Target, the Mrr-like N-terminal domain-containing restriction system protein from Mesorhizobium: MRTLEYDLIMPALKILADSEHPETGMTTAELAKKLREQIKPTAEDREPLQGRKDDRLSQVIRNLVSHRTLERRGLATYYKNPLTGRGHYRLTAMGNRTLSEARNDR

Starting antibody Fv: VH: QVQLVQSGAEVKKPGASVKVSCKAFGYTFTEFFIHWVRQAPGQGLEWVGWINTAVGRTKYAQKFQGRVTMTRDTSISTAYMELSRLRSDDTAVYYCARVLSLQNTVAFGVWGQGTMVTVSS VL: DIQMTQSPSSVSASVGDRVTIACRASQDISNLLNWYQQRPGKAPQLLIYAADKLHSGVPSRFSGSGSGTDFTLTINSLQPEDFATYYCQQSESGPLTFGGGTKLEIK

Predicted starting complex, target first:
Amino acid sequence: MRTLEYDLIMPALKILADSEHPETGMTTAELAKKLREQIKPTAEDREPLQGRKDDRLSQVIRNLVSHRTLERRGLATYYKNPLTGRGHYRLTAMGNRTLSEARNDR
Amino acid sequence: QVQLVQSGAEVKKPGASVKVSCKAFGYTFTEFFIHWVRQAPGQGLEWVGWINTAVGRTKYAQKFQGRVTMTRDTSISTAYMELSRLRSDDTAVYYCARVLSLQNTVAFGVWGQGTMVTVSS
Amino acid sequence: DIQMTQSPSSVSASVGDRVTIACRASQDISNLLNWYQQRPGKAPQLLIYAADKLHSGVPSRFSGSGSGTDFTLTINSLQPEDFATYYCQQSESGPLTFGGGTKLEIK
Repeated sequence: MRTLEYDLIMPALKILADSEHPETGMTTAELAKKLREQIKPTAEDREPLQGRKDDRLSQVIRNLVSHRTLERRGLATYYKNPLTGRGHYRLTAMGNRTLSEARNDR
Repeated sequence: QVQLVQSGAEVKKPGASVKVSCKAFGYTFTEFFIHWVRQAPGQGLEWVGWINTAVGRTKYAQKFQGRVTMTRDTSISTAYMELSRLRSDDTAVYYCARVLSLQNTVAFGVWGQGTMVTVSS
Repeated sequence: DIQMTQSPSSVSASVGDRVTIACRASQDISNLLNWYQQRPGKAPQLLIYAADKLHSGVPSRFSGSGSGTDFTLTINSLQPEDFATYYCQQSESGPLTFGGGTKLEIK
């Protein structure tokens, strides 16, 4: 079994909410790094990609960011920080509520 | 006009609790955190913590952990800070503040007028 | 925690003088430093964010510079309303921390 892009949504919300400055968010690069660190890969997730140094899990993580999945679902806002020029994600009110409701169910 | 308006001055005895309010005007209350910062007489500024107004999640500076509670009531756009087991060195002006912009650094562009809390025997 | 050290703790100056206030961080905070002015009996007001960006409505005689650990607030041609206490604040990491303040007094 492999990790799907959908499976990354709740882990990504948690990472954003638990960040140093959740109010202003974190870079997309840092989000991707933390997702890679926290997801326990399956054997299929570790399959090498043709023409790349990394694996299928890395591709799924890149797709979450490049597809702007969190933004399209209304869970986070993407913005380019005018001071640094770097892309960032910050949770919306809906993203915060979605995470809070999932945590309460567990 | 964006504005934060705080409750009036309080005089308390050691061991009591105080609850300060901060009412927001001119913006969508749940879009921004409310921070609390205090200032003892003649002293500098000290960050106390923040509340995520959308969901009520909080973070406190370590020295206040266990004595401070931050809450909010979204129906009246109001944040609260309660400090318990008061000591004389909790005498300070307590400010609420909001960041200037969500797309910049954490820079406090909006401040309440402050609430003086005096703790004396 | 990141410690912020301001110097001097106070300075005496005259209207028209140029004043420089220093702020040092205990570790690299890139440009994530803000400056506030506090007049007696009033709440602090934001002057400068991101080390050198003037907040809306702040007179151009105020300027900020620096990056990394060493930062400076400069006031050119002091006006009577500039006699106040000035604070720096880092926003690189939590907890947010302020410098001890610099009181600017009339000579």

The site comprised three stretches of the target. Helical Ala17 and Asp18 led into a loop from Glu20 to Thr24. Strand residues Tyr79, Asn81 and Arg90 flanked a loop carrying Pro82 and Leu83, and a helix presented Ala93, Asn96, Arg97, Ser100 and Arg103.

Antibody residues are marked HC (heavy chain) or LC (light chain) and numbered sequentially along each chain; unmarked residues belong to the target. Each design was compared with the best so far, called the reference, and its edit was kept only if it ranked higher. All structures and binding outcomes here were computed, not measured.

## Design 1: HC phenylalanine 33 to alanine

HC Phe33, in CDR-H1, rested against Pro22 and Glu23 and made a backbone hydrogen bond to Glu23. Judged against the reference, the alanine variant's predicted hold was looser. It could not be placed reliably, perhaps because a methyl group covers far less of the loop than a ring does.

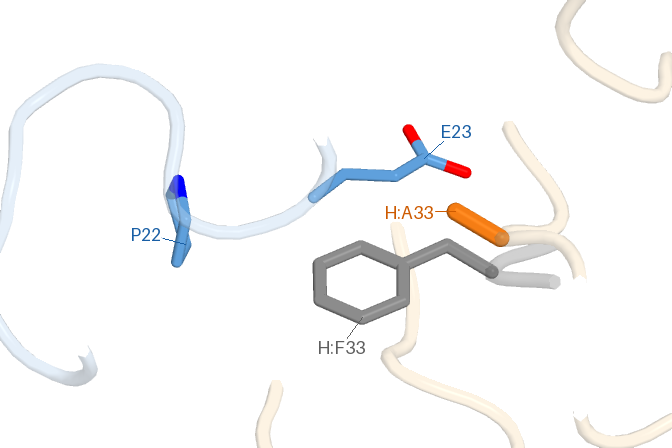
HC phenylalanine 33 (gray) to alanine (orange), overlaid on the reference pose, with target Pro22 and Glu23 in blue. Only one of the repeated predictions is pictured each time, with dashes for its possible hydrogen bonds; the description keeps to bonds found in a majority of the models.

## Design 2: LC serine 91 to glycine

LC Ser91, in CDR-L3, made a backbone hydrogen bond to His21. The edit was worth a look because it impaired predicted binding. No dependable pose emerged. Glycine can make the same bond, but its flexibility may have unsettled the loop presenting it.

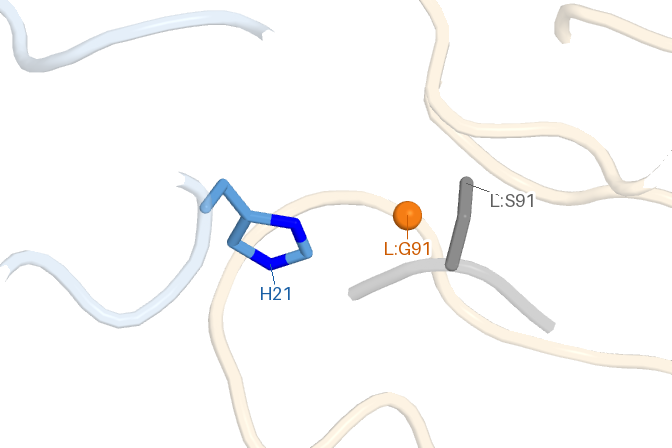
LC serine 91 to glycine, beside His21.

## Design 3: HC glutamine 103 to glutamate

HC Gln103, in CDR-H3, lay against Tyr79. Benchmarked against the reference, the glutamate variant ranked lower for predicted binding. Its placement was uncertain. Because the two side chains have similar shapes, the neutral amide probably suited this spot better than a negative charge.

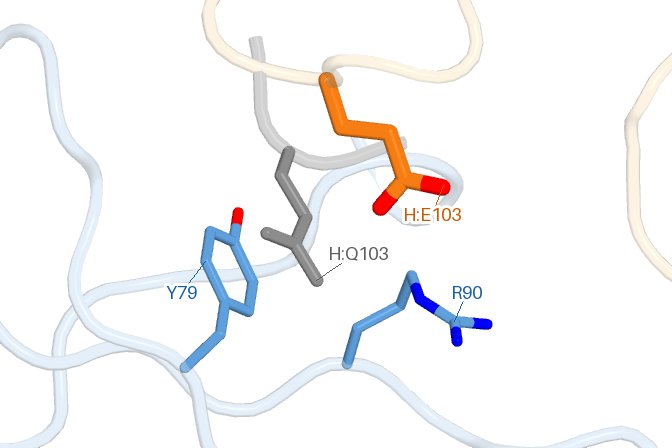
HC glutamine 103 to glutamate, overlaid on the reference pose, with Tyr79 and Arg90.

## Design 4: HC phenylalanine 33 to lysine

This edit replaced the ring over Pro22 and Glu23 with a flexible, positive side chain. The variant showed reduced binding in the prediction and had no trustworthy pose. Any attraction to Glu23 apparently failed to compensate for the ring's flat, nonpolar face.

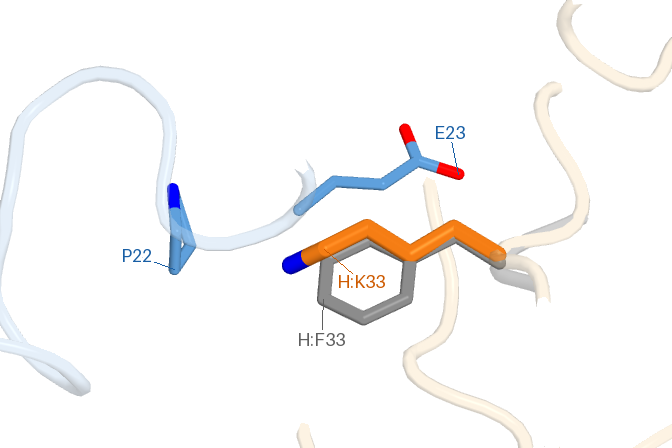
HC phenylalanine 33 to lysine, overlaid on the reference pose, with Pro22 and Glu23.

## Design 5: HC arginine 57 to asparagine

HC Arg57, in CDR-H2, formed a salt bridge with Asp18 while sitting near the similarly charged Arg103. When asparagine was examined here, computed binding was diminished. The new contacts could not be assigned, but the salt bridge was plausibly worth more than any relief from repulsion.

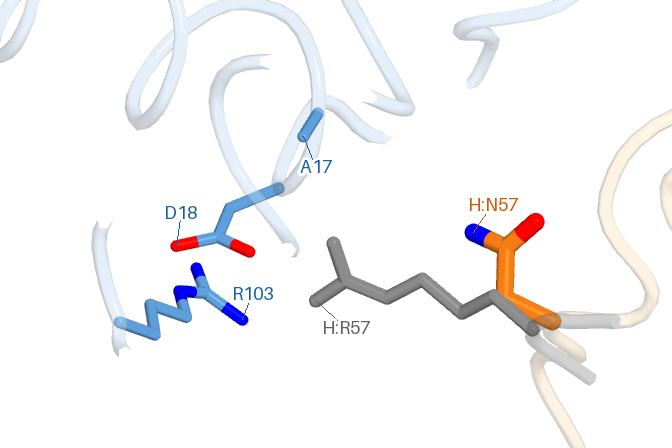
HC arginine 57 to asparagine, with Ala17, Asp18 and Arg103.

## Design 6: HC phenylalanine 33 to asparagine

A small polar amide took the place of the ring touching Pro22 and Glu23. Against the reference, predicted binding came out worse. The pose was again unresolved, consistent with a need for broad nonpolar contact at the proline.

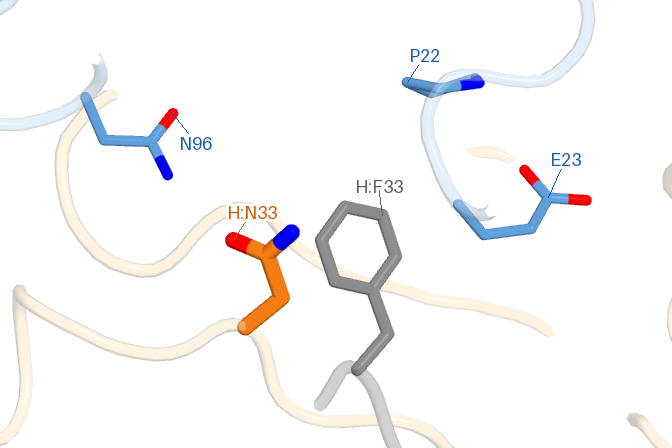
HC phenylalanine 33 to asparagine, with Pro22, Glu23 and Asn96.

## Design 7: LC lysine 53 to tyrosine

LC Lys53, in CDR-L2, leaned on Leu83. The tyrosine variant's modelled hold was firmer than that of the reference, and it became the new reference. LC Tyr53 touched the same leucine, so the gain probably came from a better match: an aromatic face offers a hydrophobic partner more surface than a slender, charged chain does.

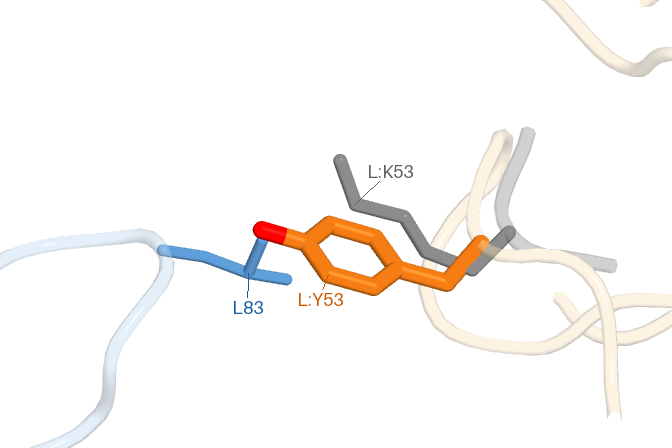
LC lysine 53 to tyrosine, beside Leu83.

## Design 8: HC valine 55 to asparagine

HC Val55, in CDR-H2, sat against helical Asn96, Arg97 and Ser100. The edit merited attention because it severely impaired predicted binding. No reliable pose remained. Polar residues still expose carbon surface, which compact, nonpolar valine may have fitted better than an amide needing hydrogen-bond partners.

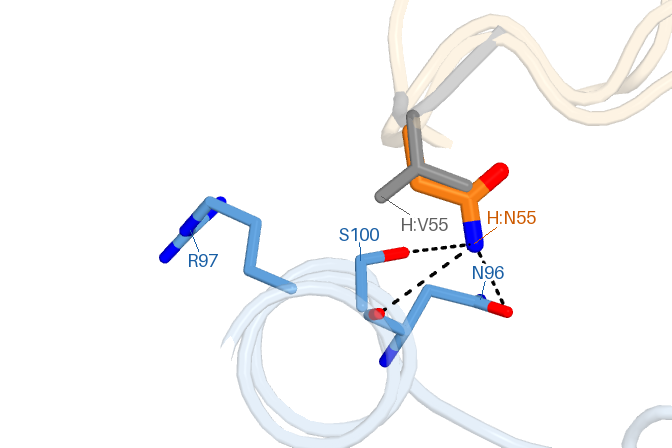
HC valine 55 to asparagine, with Asn96, Arg97 and Ser100.

## Design 9: HC valine 106 to threonine

HC Val106, in CDR-H3, contacted His21. Set against the reference, the threonine variant ranked far lower for computed binding, and its position on the target was unclear. Threonine keeps valine's shape but exchanges a methyl for a hydroxyl, suggesting that polarity was costly here.

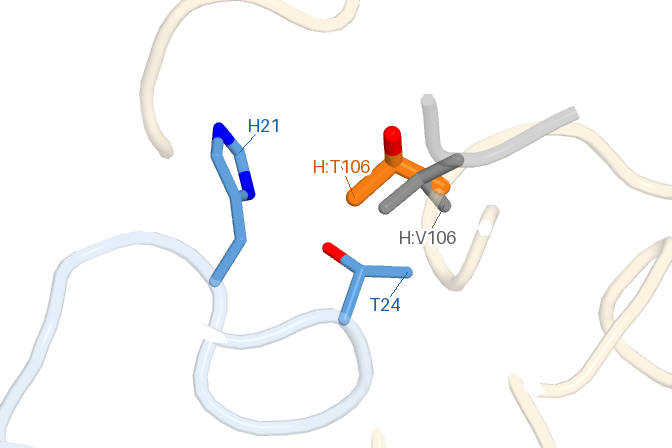
HC valine 106 to threonine, overlaid on the reference pose, with His21 and Thr24.

## Design 10: HC valine 99 to isoleucine

HC Val99, in CDR-H3, touched Glu23. The isoleucine variant showed improved predicted binding and became the reference. HC Ile99 kept that contact, while HC Leu102 gained a backbone hydrogen bond to Tyr79. The extra carbon may have filled space and helped seat the antibody loop.

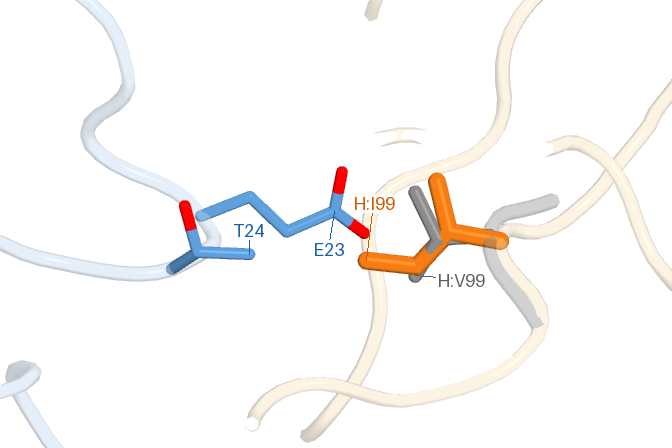
HC valine 99 to isoleucine, with Glu23 and Thr24.

## Design 11: HC glutamine 103 to tryptophan

Here a large aromatic side chain was examined in place of the glutamine against Tyr79. Modelled binding was diminished. Yet HC Trp103 touched both Tyr79 and Pro82 and made a backbone hydrogen bond to Asn81, so the contacts did not explain the loss.

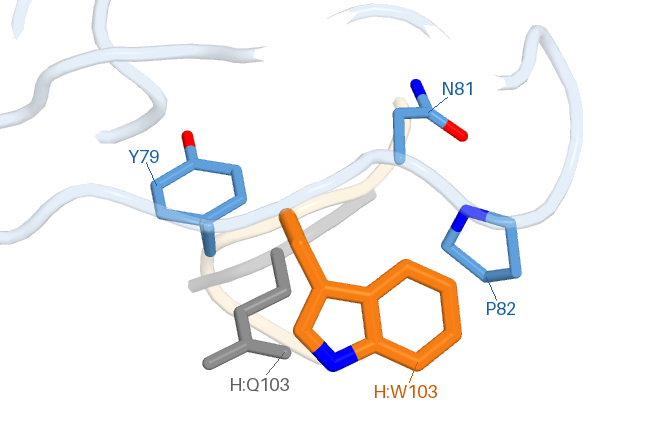
HC glutamine 103 to tryptophan, with Tyr79, Asn81 and Pro82.

## Design 12: HC phenylalanine 33 to histidine

This edit exchanged the ring on Pro22 and Glu23 for a smaller, more polar one. Relative to the reference, predicted binding was far worse, and no convincing pose was found. Aromatic character alone seemed insufficient without phenylalanine's size and hydrophobicity.

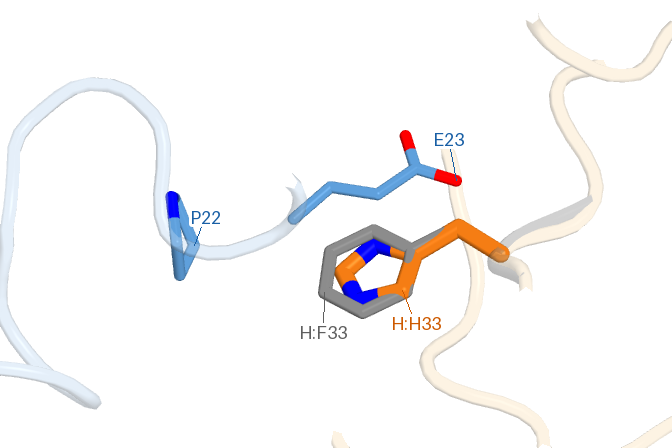
HC phenylalanine 33 to histidine, overlaid on the reference pose, with Pro22 and Glu23.

## Design 13: HC glutamine 103 to aspartate

The side chain against Tyr79 was made shorter and acidic. Judged against the reference, the predicted hold was far looser. HC Asp103 only grazed Thr24 and Tyr79, and HC Leu102 lost its backbone bond to Tyr79. Reduced reach probably compounded the charge penalty suggested by glutamate.

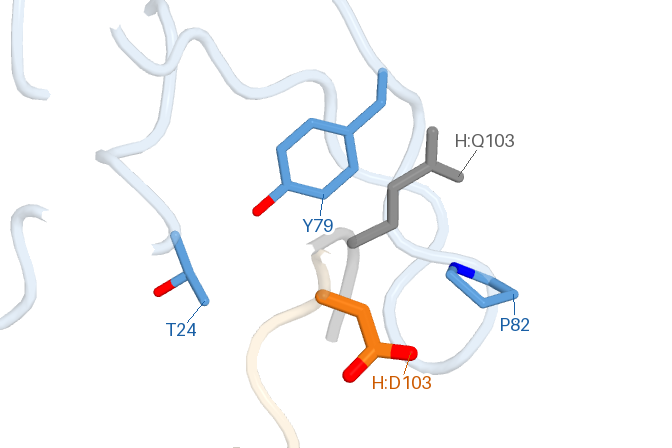
HC glutamine 103 to aspartate, with Thr24, Tyr79 and Pro82.

## Design 14: HC asparagine 104 to tryptophan

HC Asn104, in CDR-H3, rested on Leu83. The edit was instructive because it impaired computed binding. HC Trp104 spread across Tyr79, Asn81, Pro82 and Leu83, while the Tyr79 backbone bond and Arg90 contact passed from HC Leu102 to HC Gln103. The bulky ring may have pushed the loop into a less favorable position.

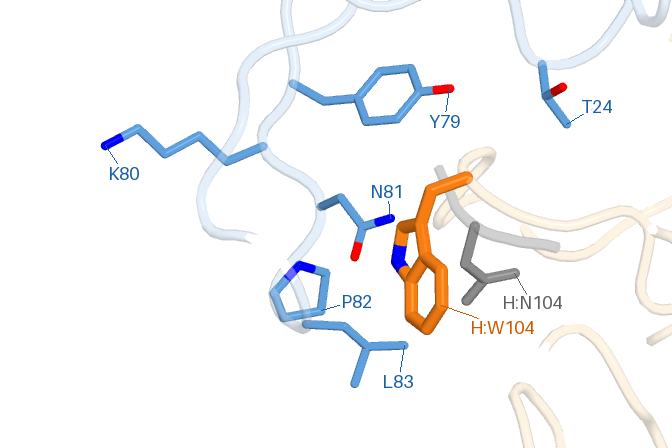
HC asparagine 104 to tryptophan, with Thr24 and Tyr79 through Leu83.

## Design 15: LC glutamate 92 to lysine

LC Glu92, in CDR-L3, made a backbone hydrogen bond to His21. The lysine variant ranked above the reference for predicted binding and replaced it. The His21 bond persisted, while HC Leu102 lost its bond to Tyr79, so direct contacts did not account for the gain. A positive charge may have better suited a target loop carrying Glu20 and Glu23.

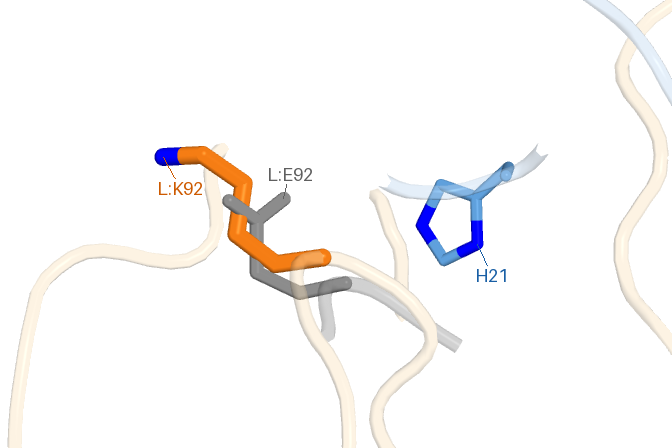
LC glutamate 92 to lysine, beside His21.

## Design 16: HC phenylalanine 33 to methionine

A flexible nonpolar chain replaced the ring covering Pro22 and Glu23. The variant showed greatly reduced predicted binding and could not be positioned with confidence. Together with the earlier substitutions, this suggested that a rigid, flat shape mattered alongside hydrophobicity.

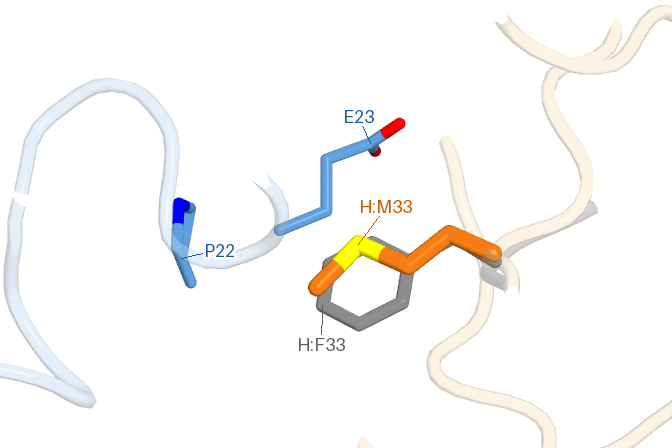
HC phenylalanine 33 to methionine, with Pro22 and Glu23.

## Design 17: HC arginine 57 to asparagine

In the current reference, HC Arg57 paired with Asp18 near Arg103 and also hydrogen-bonded to the backbone of Ala17. Examined in this setting, asparagine again diminished modelled binding. HC Asn57 made no lasting target contact, probably being too short. HC Leu102 regained its bond to Tyr79, which apparently did not compensate.

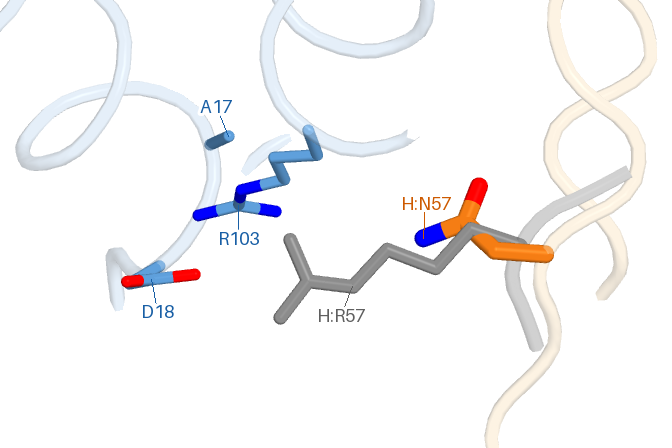
HC arginine 57 to asparagine, with Ala17, Asp18 and Arg103.

## Design 18: LC glycine 94 to isoleucine

LC Gly94, in CDR-L3, made a backbone hydrogen bond to Glu20. Against the reference, the isoleucine variant came out better for predicted binding, and the edit was kept. LC Ile94 preserved the bond and added contact with His21, while HC Leu102 touched Glu23 and recovered its bond to Tyr79. The new side chain likely filled space that glycine had left empty.

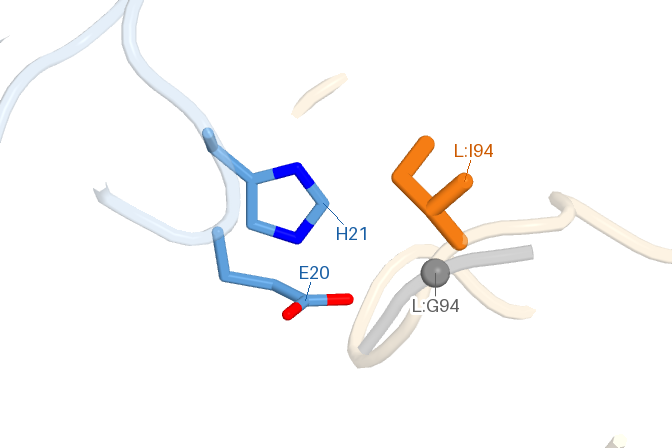
LC glycine 94 to isoleucine, with Glu20 and His21.

## The best design and what the predictions favored

Design 18 was the best overall, ranking far above the start for predicted binding. It carried HC valine 99 to isoleucine, LC lysine 53 to tyrosine, LC glutamate 92 to lysine and LC glycine 94 to isoleucine, and its interface was modelled with confidence.

Final sequence: VH: QVQLVQSGAEVKKPGASVKVSCKAFGYTFTEFFIHWVRQAPGQGLEWVGWINTAVGRTKYAQKFQGRVTMTRDTSISTAYMELSRLRSDDTAVYYCARILSLQNTVAFGVWGQGTMVTVSS VL: DIQMTQSPSSVSASVGDRVTIACRASQDISNLLNWYQQRPGKAPQLLIYAADYLHSGVPSRFSGSGSGTDFTLTINSLQPEDFATYYCQQSKSIPLTFGGGTKLEIK

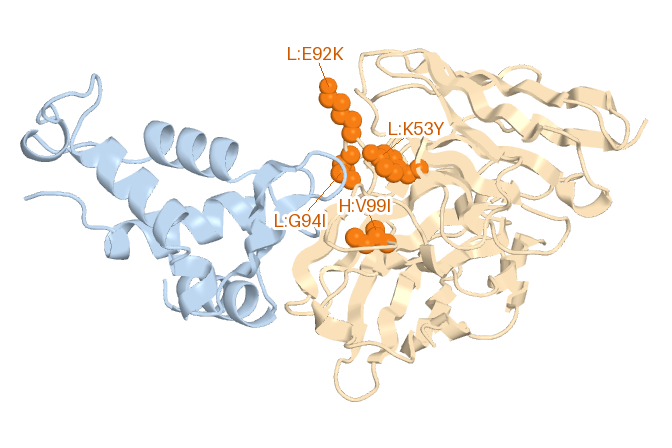
The final complex, with the target pale blue, the antibody pale orange and side chains that differ from the start as orange spheres.

The predictions favored surrounding the target's Glu20 to Glu23 stretch with nonpolar side chains, despite its charge. HC Phe33 and HC Trp50 supplied aromatic rings at Pro22, HC Ile99 and HC Leu102 met Glu23, and HC Val106 and LC Ile94 met His21. Hydrogen bonds came from HC His35 and from the backbone at HC 33 and LC 91, 92 and 94, with lysine preferred to glutamate at LC 92.

Around that center, they favored an aromatic LC Tyr53 on Leu83, a compact nonpolar HC Val55 on the helix and a long, positive HC Arg57 reaching Asp18. Neutral amides at HC 103 and 104 suited Tyr79 and Leu83 better than the alternatives tried. Some contacting residues, including HC His35, HC Trp50 and HC Leu102, were never varied, so their preferences remained untested.

The predictions argued against replacing HC Phe33, adding polarity at HC 55 or 106, shortening HC Arg57, or placing an acid at HC 103 or glycine at LC 91. They also disfavored tryptophan at HC 103 or 104, where touching more of the target came with weaker predicted binding.